Researcher: The target is a bacterial cysteine dioxygenase: MAYDLDQFVSDCRAILKRDGGPNGREQVRQKLEQLLSNRDFVEEYCGDQVPRGLKLLYEDPELGFQVLAHINDKARVSPPHDHGASWAIYGQASHYTDMVEWEREDNGADPAKAKLKPVKKYRLLPGHAGIYQDGTIHSIDYPDHARFVRVTGTNLDKINRVRFDLASGKVEQMTPQQAT

The starting design is a 76-residue minibinder: VTFQEMRYDVYEEFSDEYDELFLAKSKEEFKALLRKYKDEIKDYMKNKYGYDADLDADGENAITKSEFLYYYYLDV

A model of the two together, with the target as the first chain:
């Protein structure tokens, strides 16, 4: 069946316009899994012939959500971070991504220092999608050549985000320096 | 090519260098590593994308580690 990118982004717009909260985001996650079951989509946008890079597949002019293809060459372990007021949905196209959610052990008492504990771990396999809701501290770990599609609530470069340095315990604010 | 797309490509090209900069344990270590890597990173951005990166390690407009991570280190 040919559930394609155009149908997917149309559904995302309809769903999120009706319900931009966790229930709407869960529906988007399910639609992303449906999109990833389309082998033609995966081959065209995430296949072996697609050049390395981040590909912005769609940005909604009204709601601001983005659909991004991540065509990775090298394995990566991300530092724990959040997406501020945005959520993110990750759909695996090839290989896997190990997903981790973290909580602060100090309940946020020291704004400059944090100790984090992992509280949820799972492996995302091809055709499957997971959600990090707004405010969730998370990290991902993927091997060489992993390919995934990400749906974000907005352009993450335009919002305040927090990043954690596990080695030092330092909390780093990622605040947009200039809005123009 | 968007700024998001450029950042991704630059990070992939210099991922080892960016990871060293991220893991720097002091302001002085960060500056030393940035001095070591900034010219090749800036040249790559300029030559491929026409982007004039502000990666000065020293002086009035020196980039801090926090600013570097905000602009150039990929959050995924």
């Amino acid at each position: 069946m040919a559930y394609d990118l155009d149908q997917f982004v149309s559904d995302c717009r309809a769903i999120l316009k009706r319900d931009g909260g966790p229930n709407g985001r869960e529906q988007v996650r399910q639609k992303l899994e449906q999109l990833l079951s389309n082998r033609d989509f995966v081959e065209e946008y995430c296949g072996d012939q697609v050049p390395r890079g981040l590909k912005l597949l769609y940005e909604d002019p009204e709601l601001g959500f983005q659909v991004l293809a991540h065509i990775n060459d090298k394995a990566r372990v991300s530092p724990p971070h959040d997406h501020g007021a945005s959520w993110a949905i990750y759909g695996q196209a090839s290989h896997y991504t190990d997903m981790v959610e973290w909580e602060r052990e100090d309940n946020g008492a020291d704004p400059a220092k944090a100790k984090l504990k992992p509280v949820k771990k799972y492996r995302l396999l091809p055709g499957h999608a997971g959600i990090y809701q707004d405010g969730t501290i998370h990290s991902i770990d993927y091997p060489d050549h992993a390919r995934f599609v990400r749906v974000t609530g907005t352009n993450l470069d335009k919002i305040n985000r927090v990043r954690f340095d596990l080695a030092s315990g330092k909390v780093e604010q990622m605040t947009p320096q200039q809005a123009t | 090519v968007t700024f998001q797309e450029m950042r991704y490509d630059v990070y992939e090209e210099f991922s080892d260098e960016y990871d060293e900069l991220f893991l720097a344990k002091s302001k002085e270590e960060f500056k030393a590593l940035l001095r070591k890597y900034k010219d090749e990173i800036k040249d790559y951005m300029k030559n491929k994308y026409g982007y004039d990166a502000d990666l000065d390690a020293d002086g009035e407009n020196a980039i801090t580690k926090s600013e570097f991570l905000y602009y150039y280190y990929l959050d995924v």

How does it sit?

Modeller: Every structure and effect here is a prediction, and none rests on a binding measurement. The binder's first helix lies along target residues Arg52 to Leu56 and Asn72 to Arg76. Its fourth helix meets target Gln173 to Gln177, and its tail loop reaches target Pro79, His81, Arg161 and Arg163.

Researcher: What does Tyr70Asn do in the fourth helix?

Modeller: Tyr70 lies against target Met174, Thr175 and Pro176 and hydrogen-bonds to the Asp157 backbone. The variant is predicted to bind more tightly and becomes the running best. Asn70 hydrogen-bonds to target Thr175 and, through its backbone, Gln177, while binder Tyr44 gains a bond to target Arg52. A short polar side chain seems to suit this stretch.

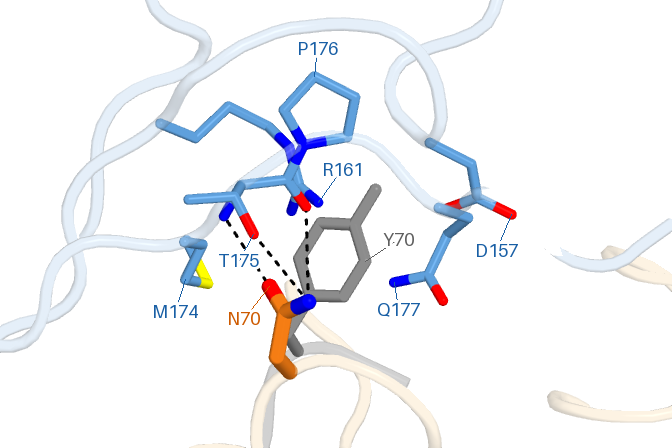
Tyr70Asn, with the old side chain gray, the new one orange, and target residues including Met174, Thr175 and Gln177 blue. In every panel, a dashed line is a polar contact in that particular model; the text counts only contacts that most of the models share.

Researcher: And Gln4Leu, in the first helix?

Modeller: In the running best, Gln4 hydrogen-bonds to target Gln66 and Asn155. With leucine, predicted binding is weaker. It rests against target Leu54, but its side chain cannot hydrogen-bond, which probably explains the loss.

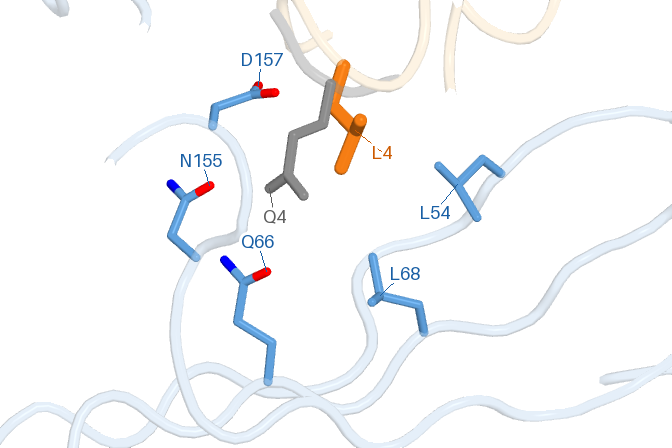
Gln4Leu beside target Leu54, Gln66 and Asn155.

Researcher: What about Tyr11Gln, further along that helix?

Modeller: Tyr11 leans on target Arg76 and hydrogen-bonds to it. This variant is predicted to bind more tightly, so the edit joins Tyr70Asn. Gln11 hardly reaches Arg76, but binder Glu5 and Glu12 gain contacts with target Lys55 and Asp73, respectively. Removing the ring may let the helix settle differently, though other contacts are lost.

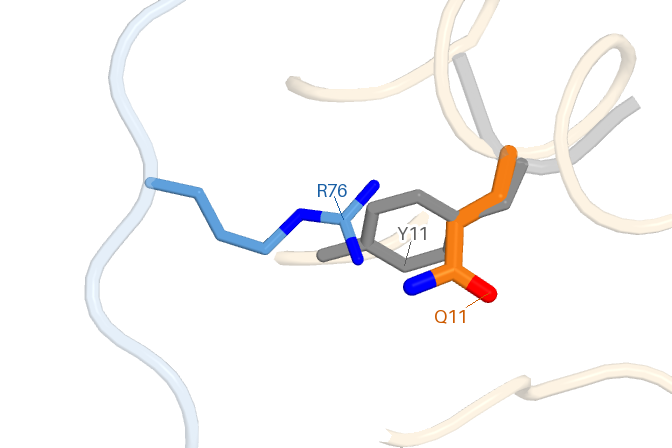
Tyr11Gln beside target Arg76.

Researcher: How does Val76Met fare at the binder's tip?

Modeller: Val76 touches target Arg76 and Ile140, and its backbone bonds to Tyr90. The model has it binding more weakly than the running best. Methionine trades Ile140 for target His70, which binder Tyr8 stops touching. The longer chain may be crowding out that tyrosine.

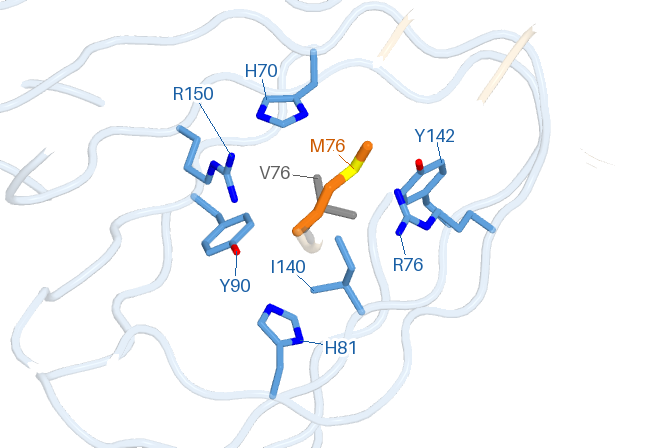
Val76Met among target His70, Arg76, Tyr90 and Ile140.

Researcher: And Tyr73Gln, in the same loop?

Modeller: Tyr73 sits against target Pro79 and Arg163, with its backbone bonded to that arginine. Predicted binding is far weaker. Glutamine still reaches Arg163 but loses Pro79 and the backbone bond, and binder Phe22 also leaves Arg163. The broad ring probably holds this patch together.

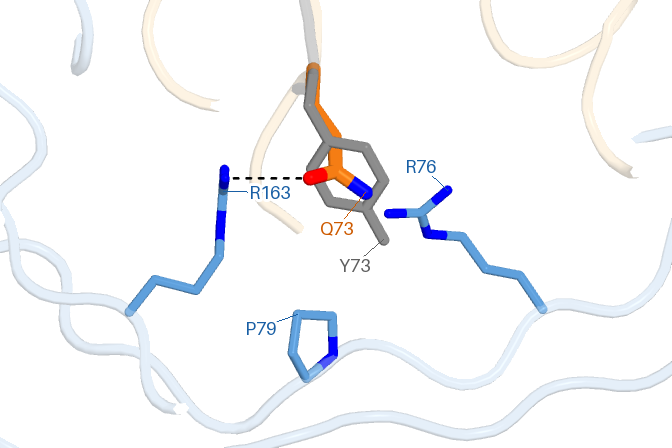
Tyr73Gln with target Arg76, Pro79 and Arg163.

Researcher: What happens with Asn70Glu?

Modeller: Asn70 contacts target Met174 and bonds to Gln177 and the Thr175 backbone. The variant is predicted to bind more weakly, so asparagine stays. Glutamate keeps these partners but misses the Thr175 backbone, and binder Phe22 and Tyr73 lose their packing against target Arg163. Its extra length or charge may shift the nearby loop.

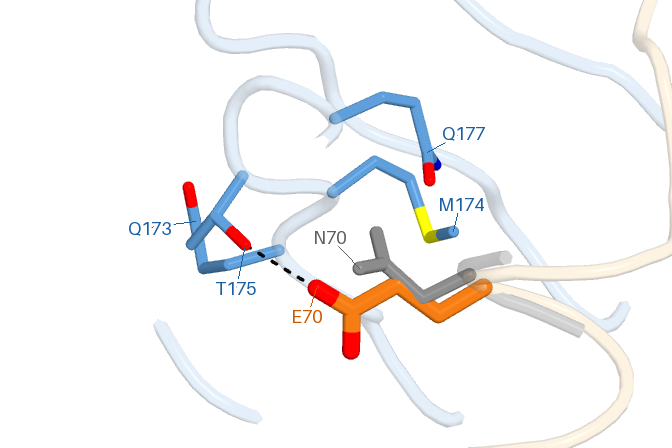
Asn70Glu near target Met174, Thr175 and Gln177.

Researcher: And next door, Tyr71Lys?

Modeller: Tyr71 rests on target Gln177. Tighter binding is predicted, and the edit enters the running best. Lysine only grazes Gln177, while binder Gln4 regains its bond to target Asn155 and binder Glu12 forms a salt bridge with target Arg52. The benefit may be indirect, since the local contacts don't explain it.

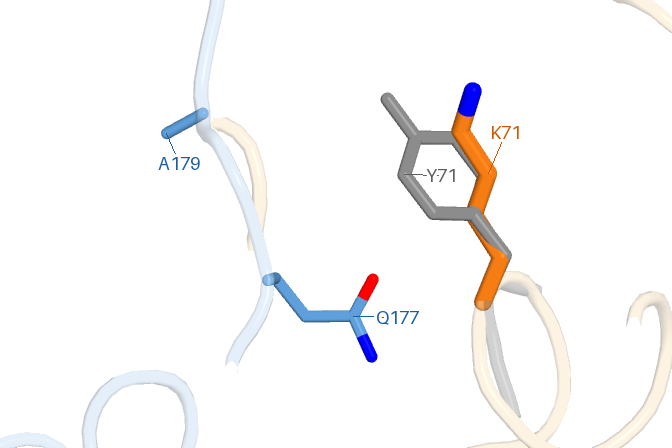
Tyr71Lys beside target Gln177 and Ala179.

Researcher: What does Glu13Gln do in the first helix?

Modeller: Glu13 forms a salt bridge with target Arg52. Predicted binding is about the same, and the edit is not kept. Glutamine hydrogen-bonds to that arginine instead, perhaps sufficient because binder Asp9 and Glu12 already supply negative charge there.

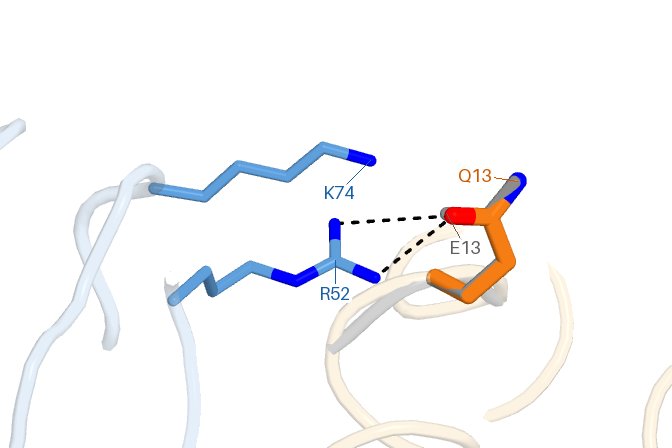
Glu13Gln with target Arg52 and Lys74.

Researcher: How about Asp75Ser, in the tail?

Modeller: Asp75 touches target His81 and forms salt bridges with Arg161 and Arg163. The serine variant is expected to bind more weakly. It touches target His81 and Met174 but makes neither bridge, the likely cost of removing the charge.

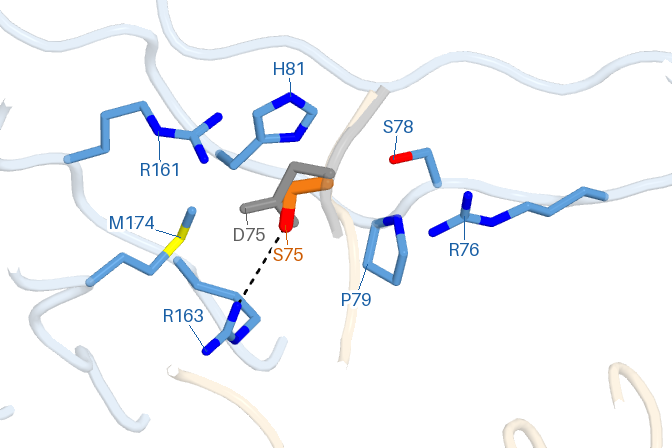
Asp75Ser among target His81, Arg161, Arg163 and Met174.

Researcher: And Tyr8Thr, in the first helix?

Modeller: Tyr8 lies across target Gly53, Leu54 and His70, hydrogen-bonding to His70 and Asn72. Here the prediction is much weaker binding. Threonine retains only Gly53 and Leu54, and binder Glu12 loses its bridge to target Arg52. The side chain appears too short to span the site.

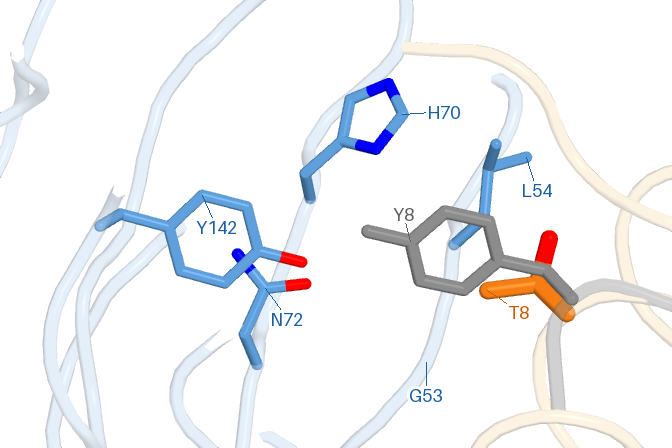
Tyr8Thr with target Gly53, Leu54, His70 and Asn72.

Researcher: What about Glu12Ser, one turn along?

Modeller: Glu12 bridges to target Arg52, touches Asn72 and bonds to the backbone of Asp73 and Lys74. Modelled binding is essentially unchanged, and the running best stands. Serine keeps only a contact with Arg52, so glutamate's many contacts apparently add little net benefit.

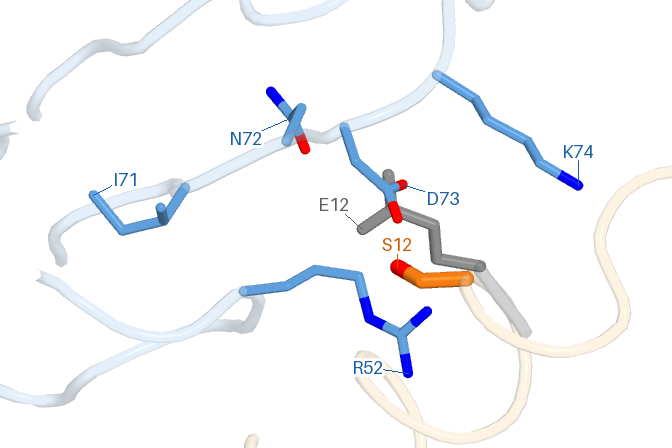
Glu12Ser beside target Arg52, Asn72, Asp73 and Lys74.

Researcher: What does Asp75Gln give?

Modeller: It replaces the aspartate paired with target Arg161 and Arg163, and is predicted to bind far more weakly. Glutamine bonds instead to target Ser78, His81 and the Pro79 backbone, while binder Tyr8 loses target His70. These neutral bonds seem a poor substitute for the salt bridges.

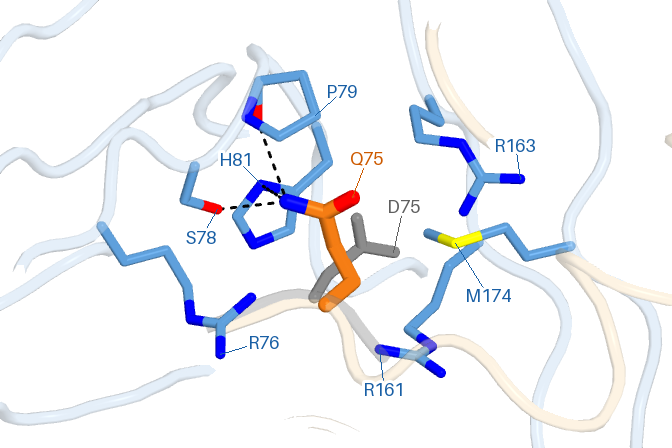
Asp75Gln among target Ser78, Pro79, His81, Arg161 and Arg163.

Researcher: And its neighbour, Leu74Glu?

Modeller: Leu74 bonds to target Arg76 through its backbone. The prediction hardly moves, so leucine stays. Glutamate preserves that bond and adds a salt bridge to target Arg150, whose value may be offset by the cost of shedding water from the charges.

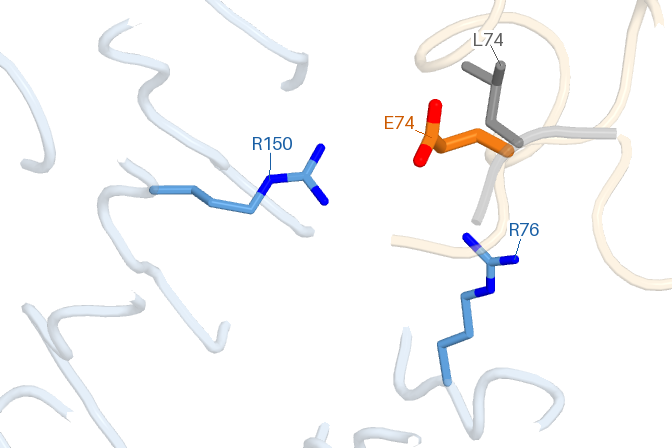
Leu74Glu with target Arg76 and Arg150.

Researcher: How does Glu5Gln fare in the first helix?

Modeller: Glu5 touches target Leu54 and bonds to the Leu56 backbone. Computed binding weakens. Glutamine bonds to the Leu54 backbone instead, while binder Gln4 loses target Gln66 and binder Tyr8 loses target His70. Switching partners may pull the helix out of position.

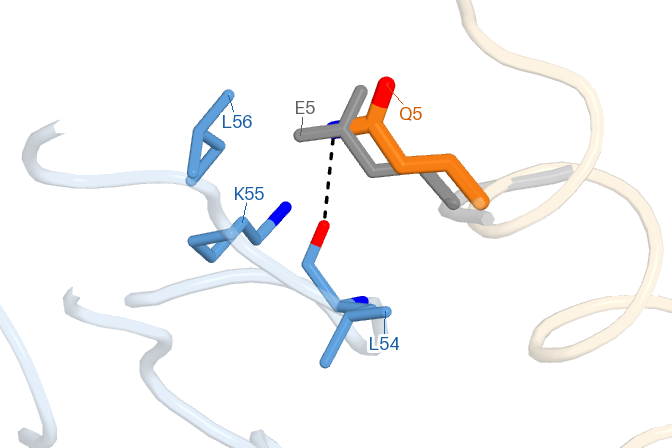
Glu5Gln along target Leu54, Lys55 and Leu56.

Researcher: What about Tyr8Asp?

Modeller: This replaces the ring that reaches target His70 and Asn72. The variant is predicted to bind more weakly. Aspartate touches target Leu54 and bonds to its backbone, but presumably lacks the reach for the ring's other partners.

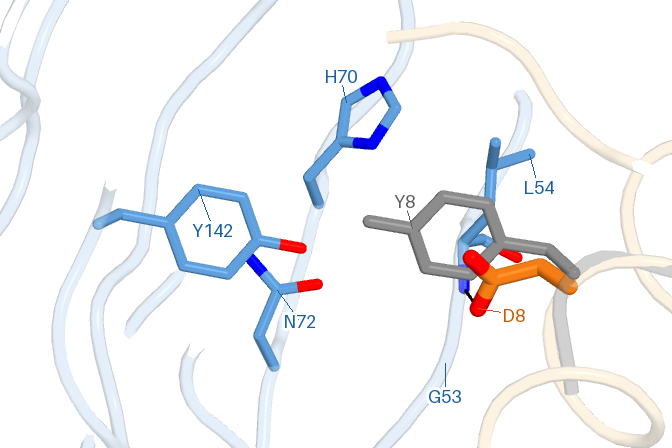
Tyr8Asp near target Leu54, His70 and Asn72.

Researcher: And Tyr8Ser?

Modeller: The same ring goes, from its place across target Gly53, Leu54 and His70. Weaker binding is again predicted. Serine, like aspartate, engages only Leu54. Lost reach fits all three replacements, and the backbone bond these two make might explain why they suffer less than threonine.

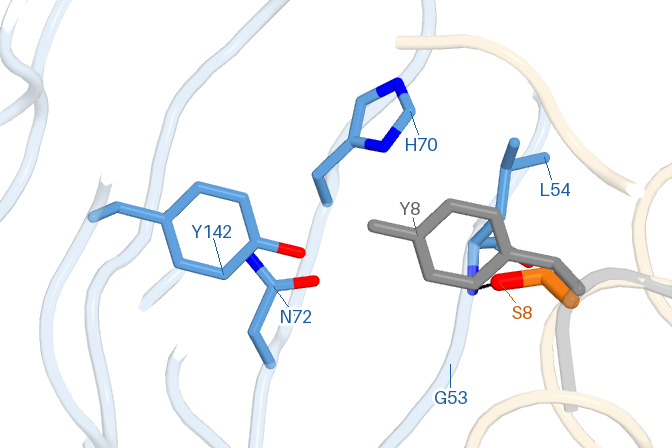
Tyr8Ser with target Gly53, Leu54, His70 and Asn72.

Researcher: What happens with Asp75Glu?

Modeller: Asp75 sits by target His81, bridging Arg161 and Arg163. With glutamate, the design is predicted to bind far more weakly. It keeps His81 but loses both bridges despite having the same charge. Geometry probably matters too, as both longer replacements fare worse than serine.

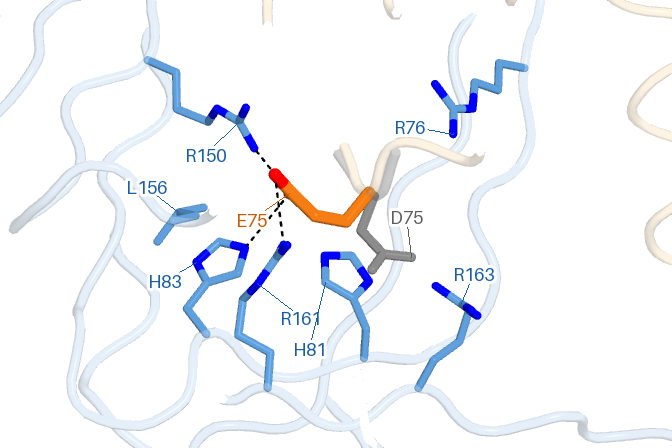
Asp75Glu among target His81, Arg161 and Arg163.

Researcher: And Arg7Tyr, in the first helix?

Modeller: Arg7 forms a salt bridge with target Asp157. Binding comes out weaker in the prediction. Tyrosine finds no lasting partner, and binder Gln4 loses its bonds to target Gln66 and Asn155, suggesting that the bridge also steadies this end of the helix.

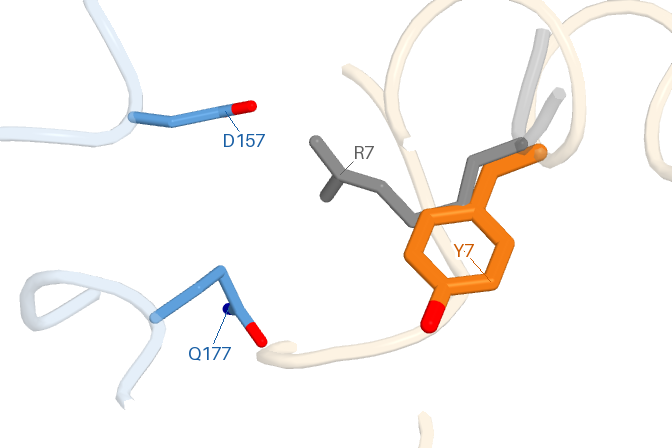
Arg7Tyr with target Asp157 and Gln177.

Researcher: Which design is best overall?

Modeller: Tyr11Gln/Tyr70Asn/Tyr71Lys, which is predicted to bind far more tightly than the start, with a confidently modelled interface. Its sequence is: VTFQEMRYDVQEEFSDEYDELFLAKSKEEFKALLRKYKDEIKDYMKNKYGYDADLDADGENAITKSEFLNKYYLDV

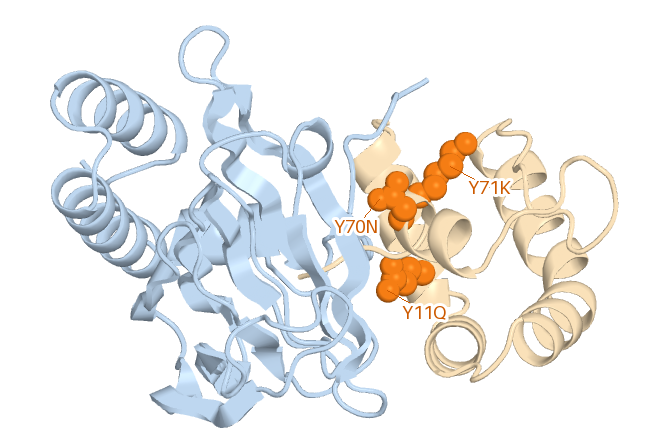
The whole complex, with the target pale blue, the binder pale orange and the Tyr11Gln/Tyr70Asn/Tyr71Lys side chains as orange spheres.

Researcher: What does this target want from a binder?

Modeller: The predictions favor three binder anchors: Tyr8 reaching target His70 and Asn72, Tyr73 against target Pro79 and Arg163, and the short, acidic Asp75 pairing with target Arg161 and Arg163. In support, they favor hydrogen bonds from binder Gln4, Glu5 and Asn70, a compact Val76, and a positive Arg7 facing target Asp157. Binder positions 11, 70 and 71 do better with glutamine, asparagine and lysine than with tyrosine, while 12, 13 and 74 tolerate the single edits tried. The predictions argue against shrinking the anchoring rings, lengthening or neutralizing Asp75, and assuming that an added salt bridge must help.